The target is bacterial 6-carboxy-5,6,7,8-tetrahydropterin synthase.

Target sequence: MVYVTRREIFSASHRLFNPNLSEEENNSLFGKCNNPNGHGHNYTLEVTICGEVNPKTGYLIDLKLLKQIIIDNVINKVDHKNLNLDVDFLAGKIPTAENIAIAVWDELENKIPNGKLYSIRLLETENNYIEYKGKNV

Starting minibinder sequence: GRYSYRRSEAYRRLSRREQAAVDYVYEKYYDKLKKYAYPNATNQEIFRYARGYFRNEPEKYYREANQ

All structures and binding outcomes described here are computed predictions, not measurements.

## Round 1: Position 48

Q: What happens on changing arginine 48 to isoleucine in the binder's third helix?

A: Predicted binding stays about the same, and the starting sequence remains the working design. Arg48 only grazes the target's Leu85, Asp88 and Ala91, and isoleucine still brushes the latter two. The arginine seems to contribute little in this setting.

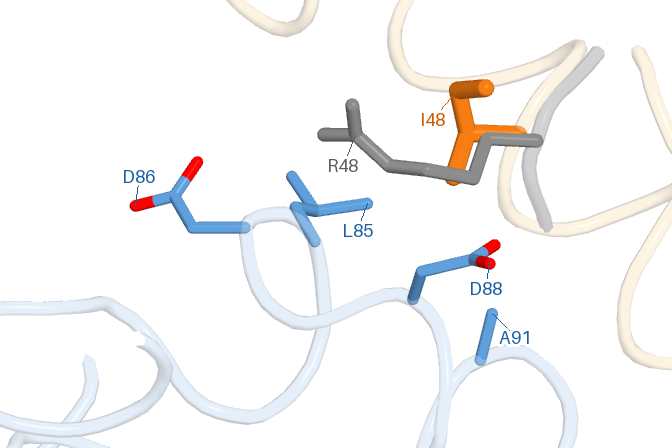
Arginine 48 to isoleucine, with the old side chain gray, the new one orange, and target Leu85, Asp86, Asp88 and Ala91 blue. These views use one predicted model apiece and draw its polar contacts as dashes; the text counts only contacts that most of the models share.

## Round 2: An aromatic at 48

Q: How about arginine 48 to tryptophan?

A: This mutation is predicted to diminish binding and is dropped. Arginine's light contacts give way to a complex that cannot be modelled with confidence. The large, rigid ring may be hard to fit beside the target loop carrying Leu85.

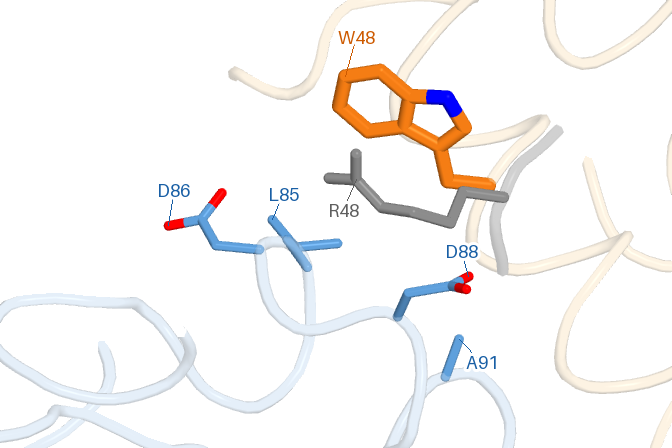
Arginine 48 to tryptophan, beside target Leu85, Asp86, Asp88 and Ala91.

## Round 3: Position 36

Q: In the binder's second helix, what does tyrosine 36 to glutamate do?

A: It is predicted to boost binding and joins the working design. Tyrosine only skims the target's Arg15, and glutamate has no lasting partner. Nearby, binder Lys32 gains packing against target Phe17 but loses a hydrogen bond to the backbone of target Pro19. These contacts do not clearly explain the gain.

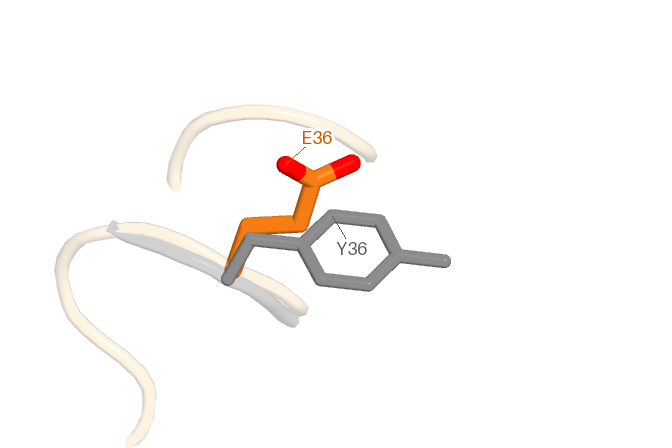
Tyrosine 36 to glutamate, with no target residue near enough to draw.

## Round 4: Position 33

Q: What follows from leucine 33 to glutamate, a turn earlier on that helix?

A: Binding is predicted to diminish sharply, so leucine stays. Leu33 lightly touches the target's Phe17 and Pro19, whereas the glutamate variant has no reliable placement. A charged group is probably costly beside these nonpolar rings, and leucine may also support the binder's own fold.

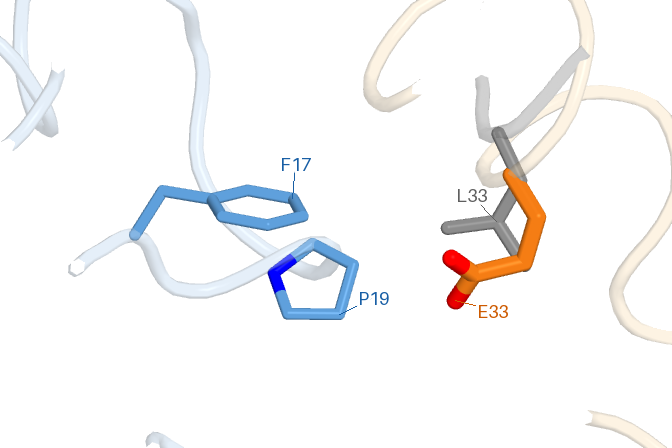
Leucine 33 to glutamate, near target Phe17 and Pro19.

## Round 5: Position 56

Q: How does the binder fare with asparagine 56 to tyrosine in its third helix?

A: The mutation is predicted to diminish binding greatly and is set aside. Asn56 hydrogen bonds to the backbone of target Gly92 and rests against target Lys93. With tyrosine, the binder's position becomes uncertain, perhaps because the ring is too bulky so close to the target's backbone.

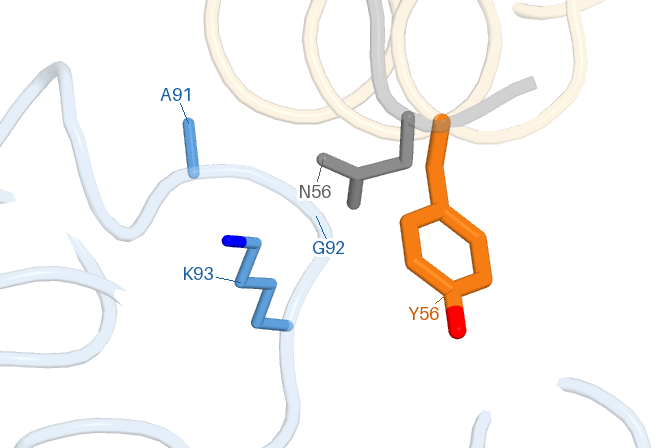
Asparagine 56 to tyrosine, with target Ala91, Gly92 and Lys93.

## Round 6: Position 38

Q: What is the effect of tyrosine 38 to phenylalanine, in the loop between the binder's second and third helices?

A: Predicted binding is essentially unchanged, and the working design keeps tyrosine. Tyr38 lies against the target's Arg15, Asn84 and Leu85 and hydrogen bonds to Asn84. Phenylalanine, lacking the hydroxyl, retains only the packing with Asn84 and Leu85.

Meanwhile, binder Glu36 gains a backbone hydrogen bond to target Arg15 and contact with target Phe17, but approaches the like charge of target Glu23. The gains and losses may cancel.

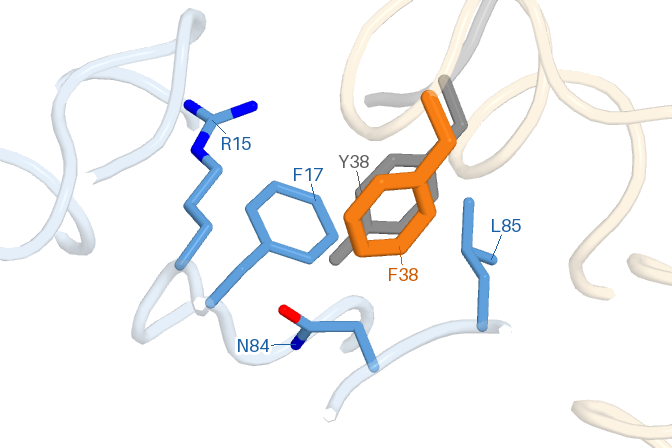
Tyrosine 38 to phenylalanine, among target Arg15, Phe17, Asn84 and Leu85.

## Round 7: Positions 45 and 56

Q: What if the third helix takes both glutamate 45 to glutamine and asparagine 56 to leucine?

A: Together they are predicted to boost binding, and both are carried forward. Glu45 holds a negative charge near the target's Asp86, while neutral glutamine hydrogen bonds to that aspartate and packs against target Leu85. Leu56 gives up the hydrogen bond to target Gly92 but still leans on target Lys93. Binder Tyr53 also gains a hydrogen bond to target Asn20.

Trading repulsion for a hydrogen bond is a plausible cause, though neither mutation is tested alone.

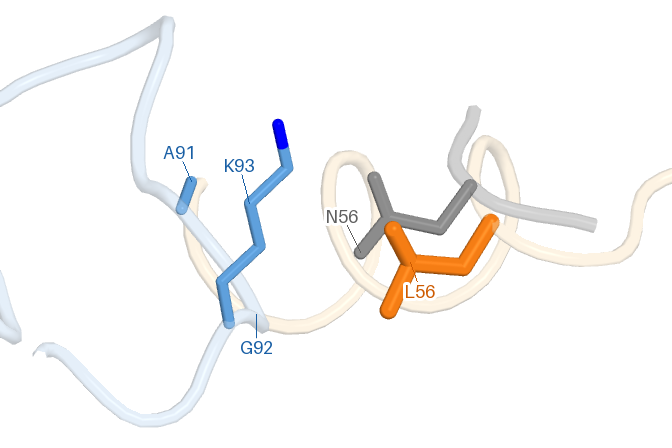
Asparagine 56 to leucine, beside target Ala91, Gly92 and Lys93.

## Round 8: Position 32

Q: How does lysine 32 to valine, in the second helix, affect the design?

A: Predicted binding holds roughly steady, and lysine is retained. Lys32 lies along the target's Phe17 and Pro19 and hydrogen bonds to the backbone of its Leu21. The shorter valine reaches only Pro19, and binder Tyr53 loses its bond to target Asn20. Binder Leu33 settles against Pro19, however, which may compensate.

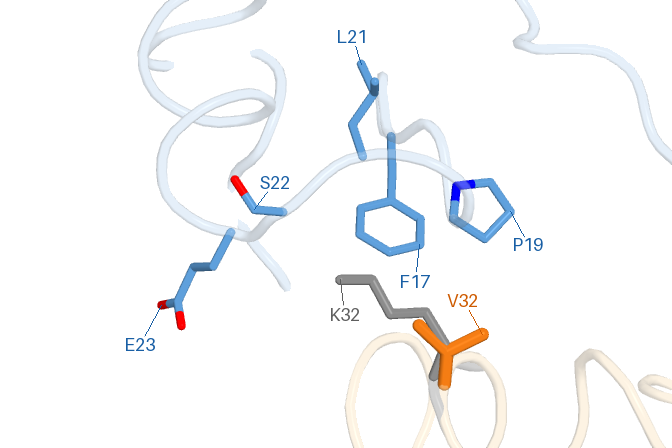
Lysine 32 to valine, with target Phe17, Pro19, Leu21, Ser22 and Glu23.

## Round 9: Positions 33 and 41

Q: What comes of pairing leucine 33 to alanine, in the second helix, with alanine 41 to isoleucine, in the following loop?

A: The pair is predicted to diminish binding severely, and neither is kept. Beforehand, Leu33 brushes target Phe17 and Pro19, and Ala41 brushes target Leu85. Afterwards, no dependable arrangement emerges. Shrinking one side chain could leave a cavity and enlarging the other could crowd the interface, but their effects cannot be separated.

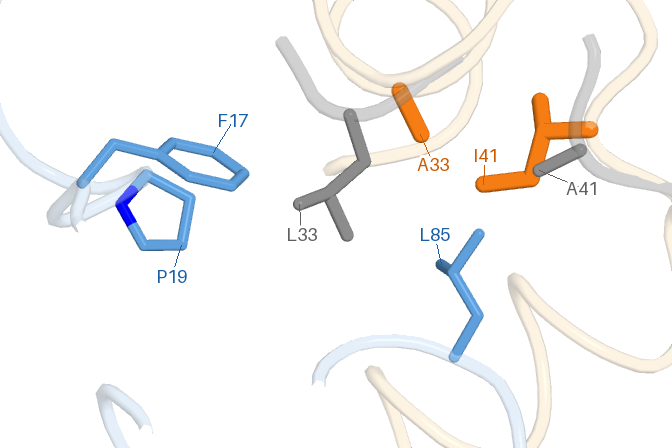
Leucine 33 to alanine and alanine 41 to isoleucine, with target Phe17, Pro19 and Leu85.

## Round 10: Position 29

Q: What does tyrosine 29 to tryptophan do in the second helix?

A: It is predicted to diminish binding strongly, so tyrosine remains. Tyr29 packs against the target's Pro19 and Asn20 and hydrogen bonds to Asn20, while tryptophan holds no consistent contact. Binder Tyr49, Tyr53 and Leu56 also lose interactions with target Gly92, Asn20 and Lys93, respectively. The larger ring appears to unsettle the wider interface.

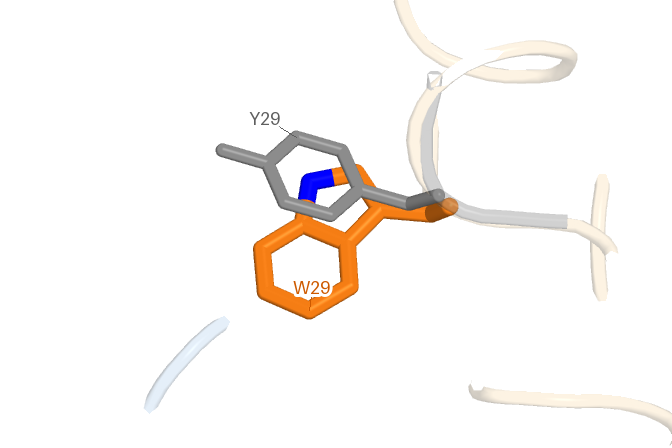
Tyrosine 29 to tryptophan, with the old binder laid onto the new pose and no target residue close enough to draw.

## Round 11: Lysine at 48

Q: Back on the third helix, what happens with arginine 48 to lysine?

A: Binding is predicted to diminish, and arginine keeps its place. In the current working design, Arg48 hydrogen bonds to the backbone of target Leu85, but lysine merely grazes target Ala91. Both are positive, so arginine's reach and hydrogen bonding geometry probably matter here beyond its charge.

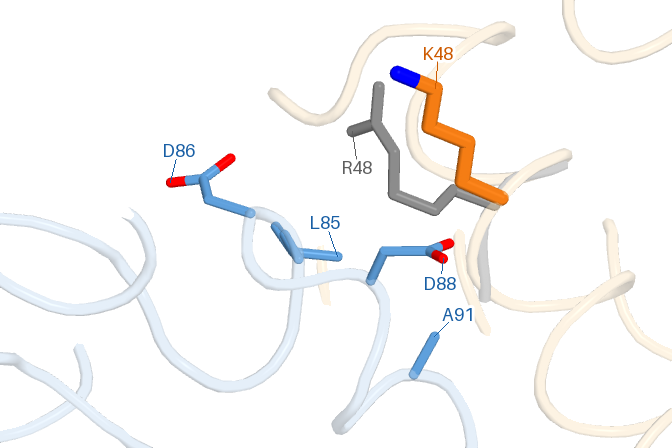
Arginine 48 to lysine, near target Leu85, Asp86, Asp88 and Ala91.

## Round 12: Tryptophan at 48

Q: With Glu36, Gln45 and Leu56 now in the binder, how does arginine 48 to tryptophan fare?

A: Once again it is predicted to diminish binding and is discarded. The hydrogen bond to the backbone of target Leu85 gives way to faint contact with target Leu85 and Ala91. The ring apparently finds too little packing to repay that loss.

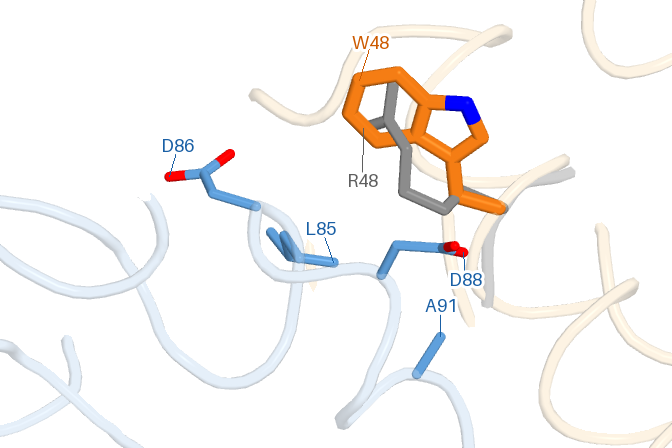
Arginine 48 to tryptophan, shown with target Leu85, Asp86, Asp88 and Ala91.

## Round 13: Leucine at 38

Q: What results from tyrosine 38 to leucine in the binder's loop?

A: Leucine is predicted to diminish binding greatly and is not adopted. Tyr38 hydrogen bonds to the target's Asn84 and packs against its Asn84 and Leu85, but the variant cannot be placed reliably. Since phenylalanine is tolerated without that hydrogen bond, the likelier problem is losing the flat aromatic ring.

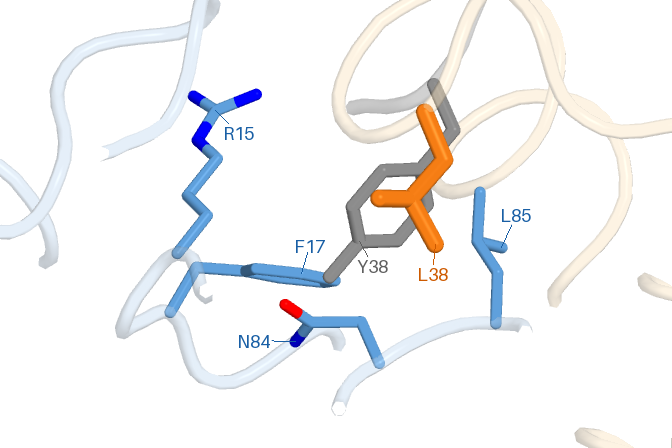
Tyrosine 38 to leucine, among target Arg15, Phe17, Asn84 and Leu85.

## Round 14: Position 55

Q: What is the result of arginine 55 to glutamine in the third helix?

A: There is little change in predicted binding, and the working design stands. Arg55 forms a salt bridge with the target's Asp88, whereas glutamine has no regular partner. Binder Arg48 picks up a salt bridge to that same aspartate and packs against target Asp86, possibly covering the loss.

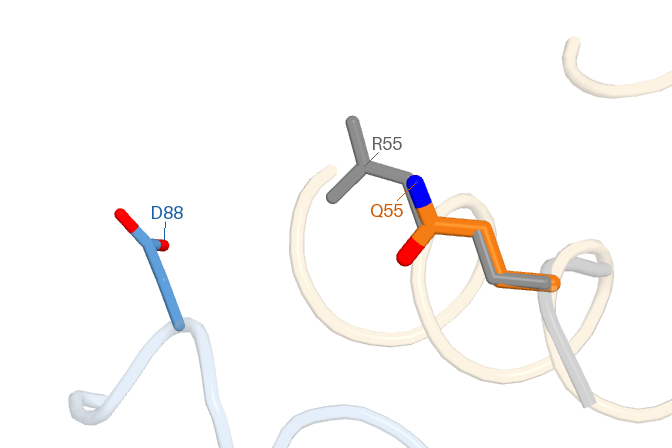
Arginine 55 to glutamine, with target Asp88.

## Round 15: Position 41

Q: How does the design respond to alanine 41 to threonine in its loop?

A: Binding is predicted to diminish steeply, so alanine stays. Threonine packs against target Leu85, which alanine only skims, and binder Tyr38 gains contact with target Arg15. Yet binder Arg48 and Tyr53 lose their hydrogen bonds to target Leu85 and Asn20, and binder Tyr49 leaves target Gly92. The branched side chain may act as a wedge, adding local contact at the expense of the overall fit.

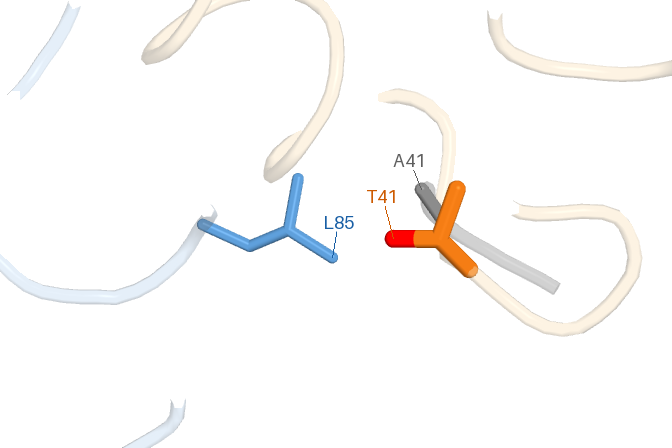
Alanine 41 to threonine, beside target Leu85.

## Round 16: Positions 45 and 48

Q: What happens when glutamine 45 to tyrosine accompanies arginine 48 to isoleucine on the third helix?

A: This combination is predicted to diminish binding sharply and is dropped. Gln45 packs against target Leu85 and hydrogen bonds to target Asp86, while Arg48 bonds to the Leu85 backbone. With both replaced, the binding geometry is uncertain. Losing these polar links may be responsible, but tyrosine cannot be singled out, because isoleucine's neutral result in round 1 comes from a design where Arg48 lacks that bond.

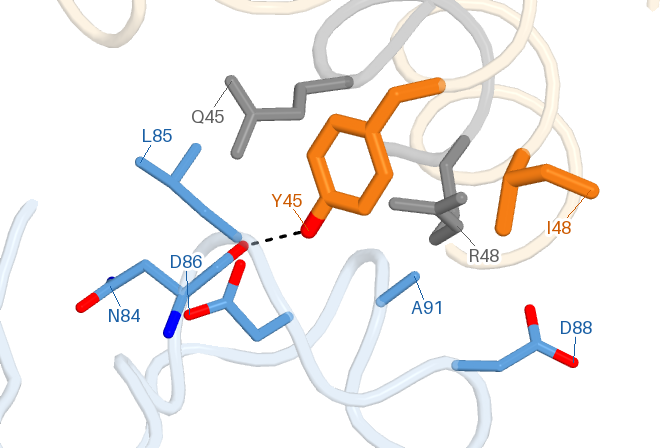
Glutamine 45 to tyrosine and arginine 48 to isoleucine, with target Asn84, Leu85, Asp86, Asp88 and Ala91.

## Round 17: Glutamate at 29

Q: On the second helix, what follows from tyrosine 29 to glutamate?

A: Glutamate is predicted to diminish binding greatly, and tyrosine is retained. The packing against target Pro19 and Asn20 and the hydrogen bond to Asn20 have no stable replacement. Binder Lys32 also loses hold of target Phe17 and Leu21, and binder Arg48 of target Leu85. Alongside the tryptophan result, this suggests that the site suits tyrosine's particular pairing of ring and hydroxyl.

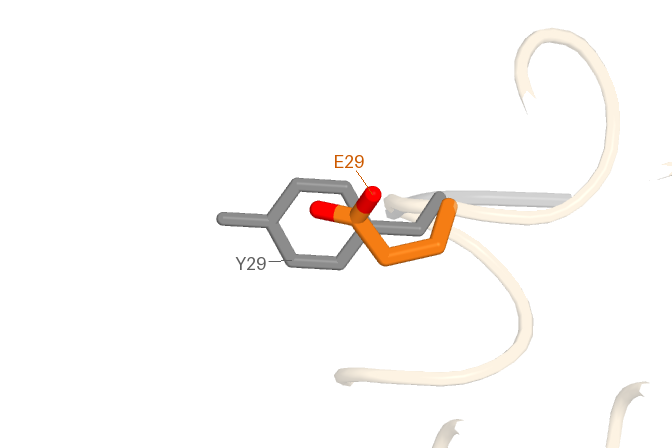
Tyrosine 29 to glutamate, with the old binder overlaid on the new pose and no target residue within drawing range.

## Round 18: Phenylalanine at 38

Q: With Gln45 and Leu56 in the binder, what does tyrosine 38 to phenylalanine do?

A: This time it is predicted to boost binding and enters the working design. The hydrogen bond to target Asn84 goes, but the ring stays against the target's Asn84 and Leu85 and adds its Arg15. Binder Glu36 gains the same contacts as in round 6, while binder Arg55 loses its salt bridge to target Asp88.

The ring gains Arg15 packing here and loses it in round 6, which may explain why the same mutation fares differently.

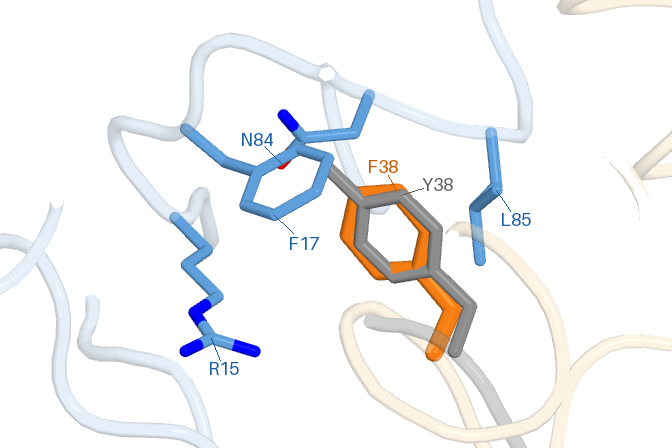
Tyrosine 38 to phenylalanine, beside target Arg15, Phe17, Asn84 and Leu85.

## Round 19: Position 52

Q: What is the effect of glycine 52 to asparagine in the third helix?

A: It is predicted to diminish binding, so glycine remains. Gly52 just meets the target's Ala91 and Gly92. Asparagine hydrogen bonds to the target backbone at Asp88 and Ala91 and packs against Ala91, while binder Arg48 shifts its packing from target Asp86 to Ala91. The added contacts do not explain the decline, though fitting a polar side chain into a tight space may cost more than they return.

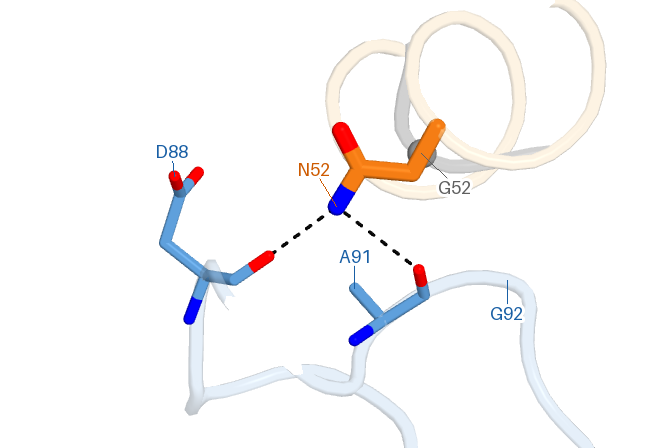
Glycine 52 to asparagine, with target Asp88, Ala91 and Gly92.

## What the target wants

The best design overall is the working design from round 18: GRYSYRRSEAYRRLSRREQAAVDYVYEKYYDKLKKEAFPNATNQQIFRYARGYFRLEPEKYYREANQ

It carries tyrosine 36 to glutamate, tyrosine 38 to phenylalanine, glutamate 45 to glutamine and asparagine 56 to leucine. Together these are predicted to boost binding greatly over the start, and the interface is modelled with confidence.

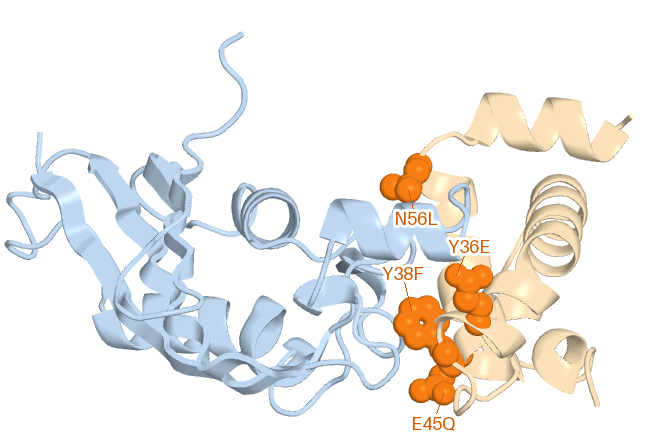
The whole final complex, with the target pale blue, the binder pale orange and side chains that differ from the start as orange spheres.

The predictions favor a binder that grips two stretches of the target, both largely loop. Along target Arg15 to Leu21, they favor tyrosine at binder position 29 against target Pro19 and Asn20, with leucine nearby at binder position 33. The backbones of binder Glu36 and Ala37 hydrogen bond to target Arg15. An aromatic ring at binder position 38, preferably phenylalanine in the final setting, bridges to the second stretch.

There, along target Asn84 to Lys93, the favored binder has neutral Gln45 facing target Asp86, in combination with Leu56 against target Lys93. Its Arg48 reaches the target backbone and joins its Arg51 in pairing with target Asp88. Its Tyr49 and Tyr53 cover target Gly92, and its small Ala41 and Gly52 probably allow a close approach.

Binder positions 32 and 55 are more forgiving, accepting valine and glutamine, respectively. Elsewhere on the binder, the predictions advise against tryptophan or glutamate at 29, a negative charge at 33, leucine at 38, added bulk at 41 or 52, lysine or tryptophan at 48, and tyrosine at 56.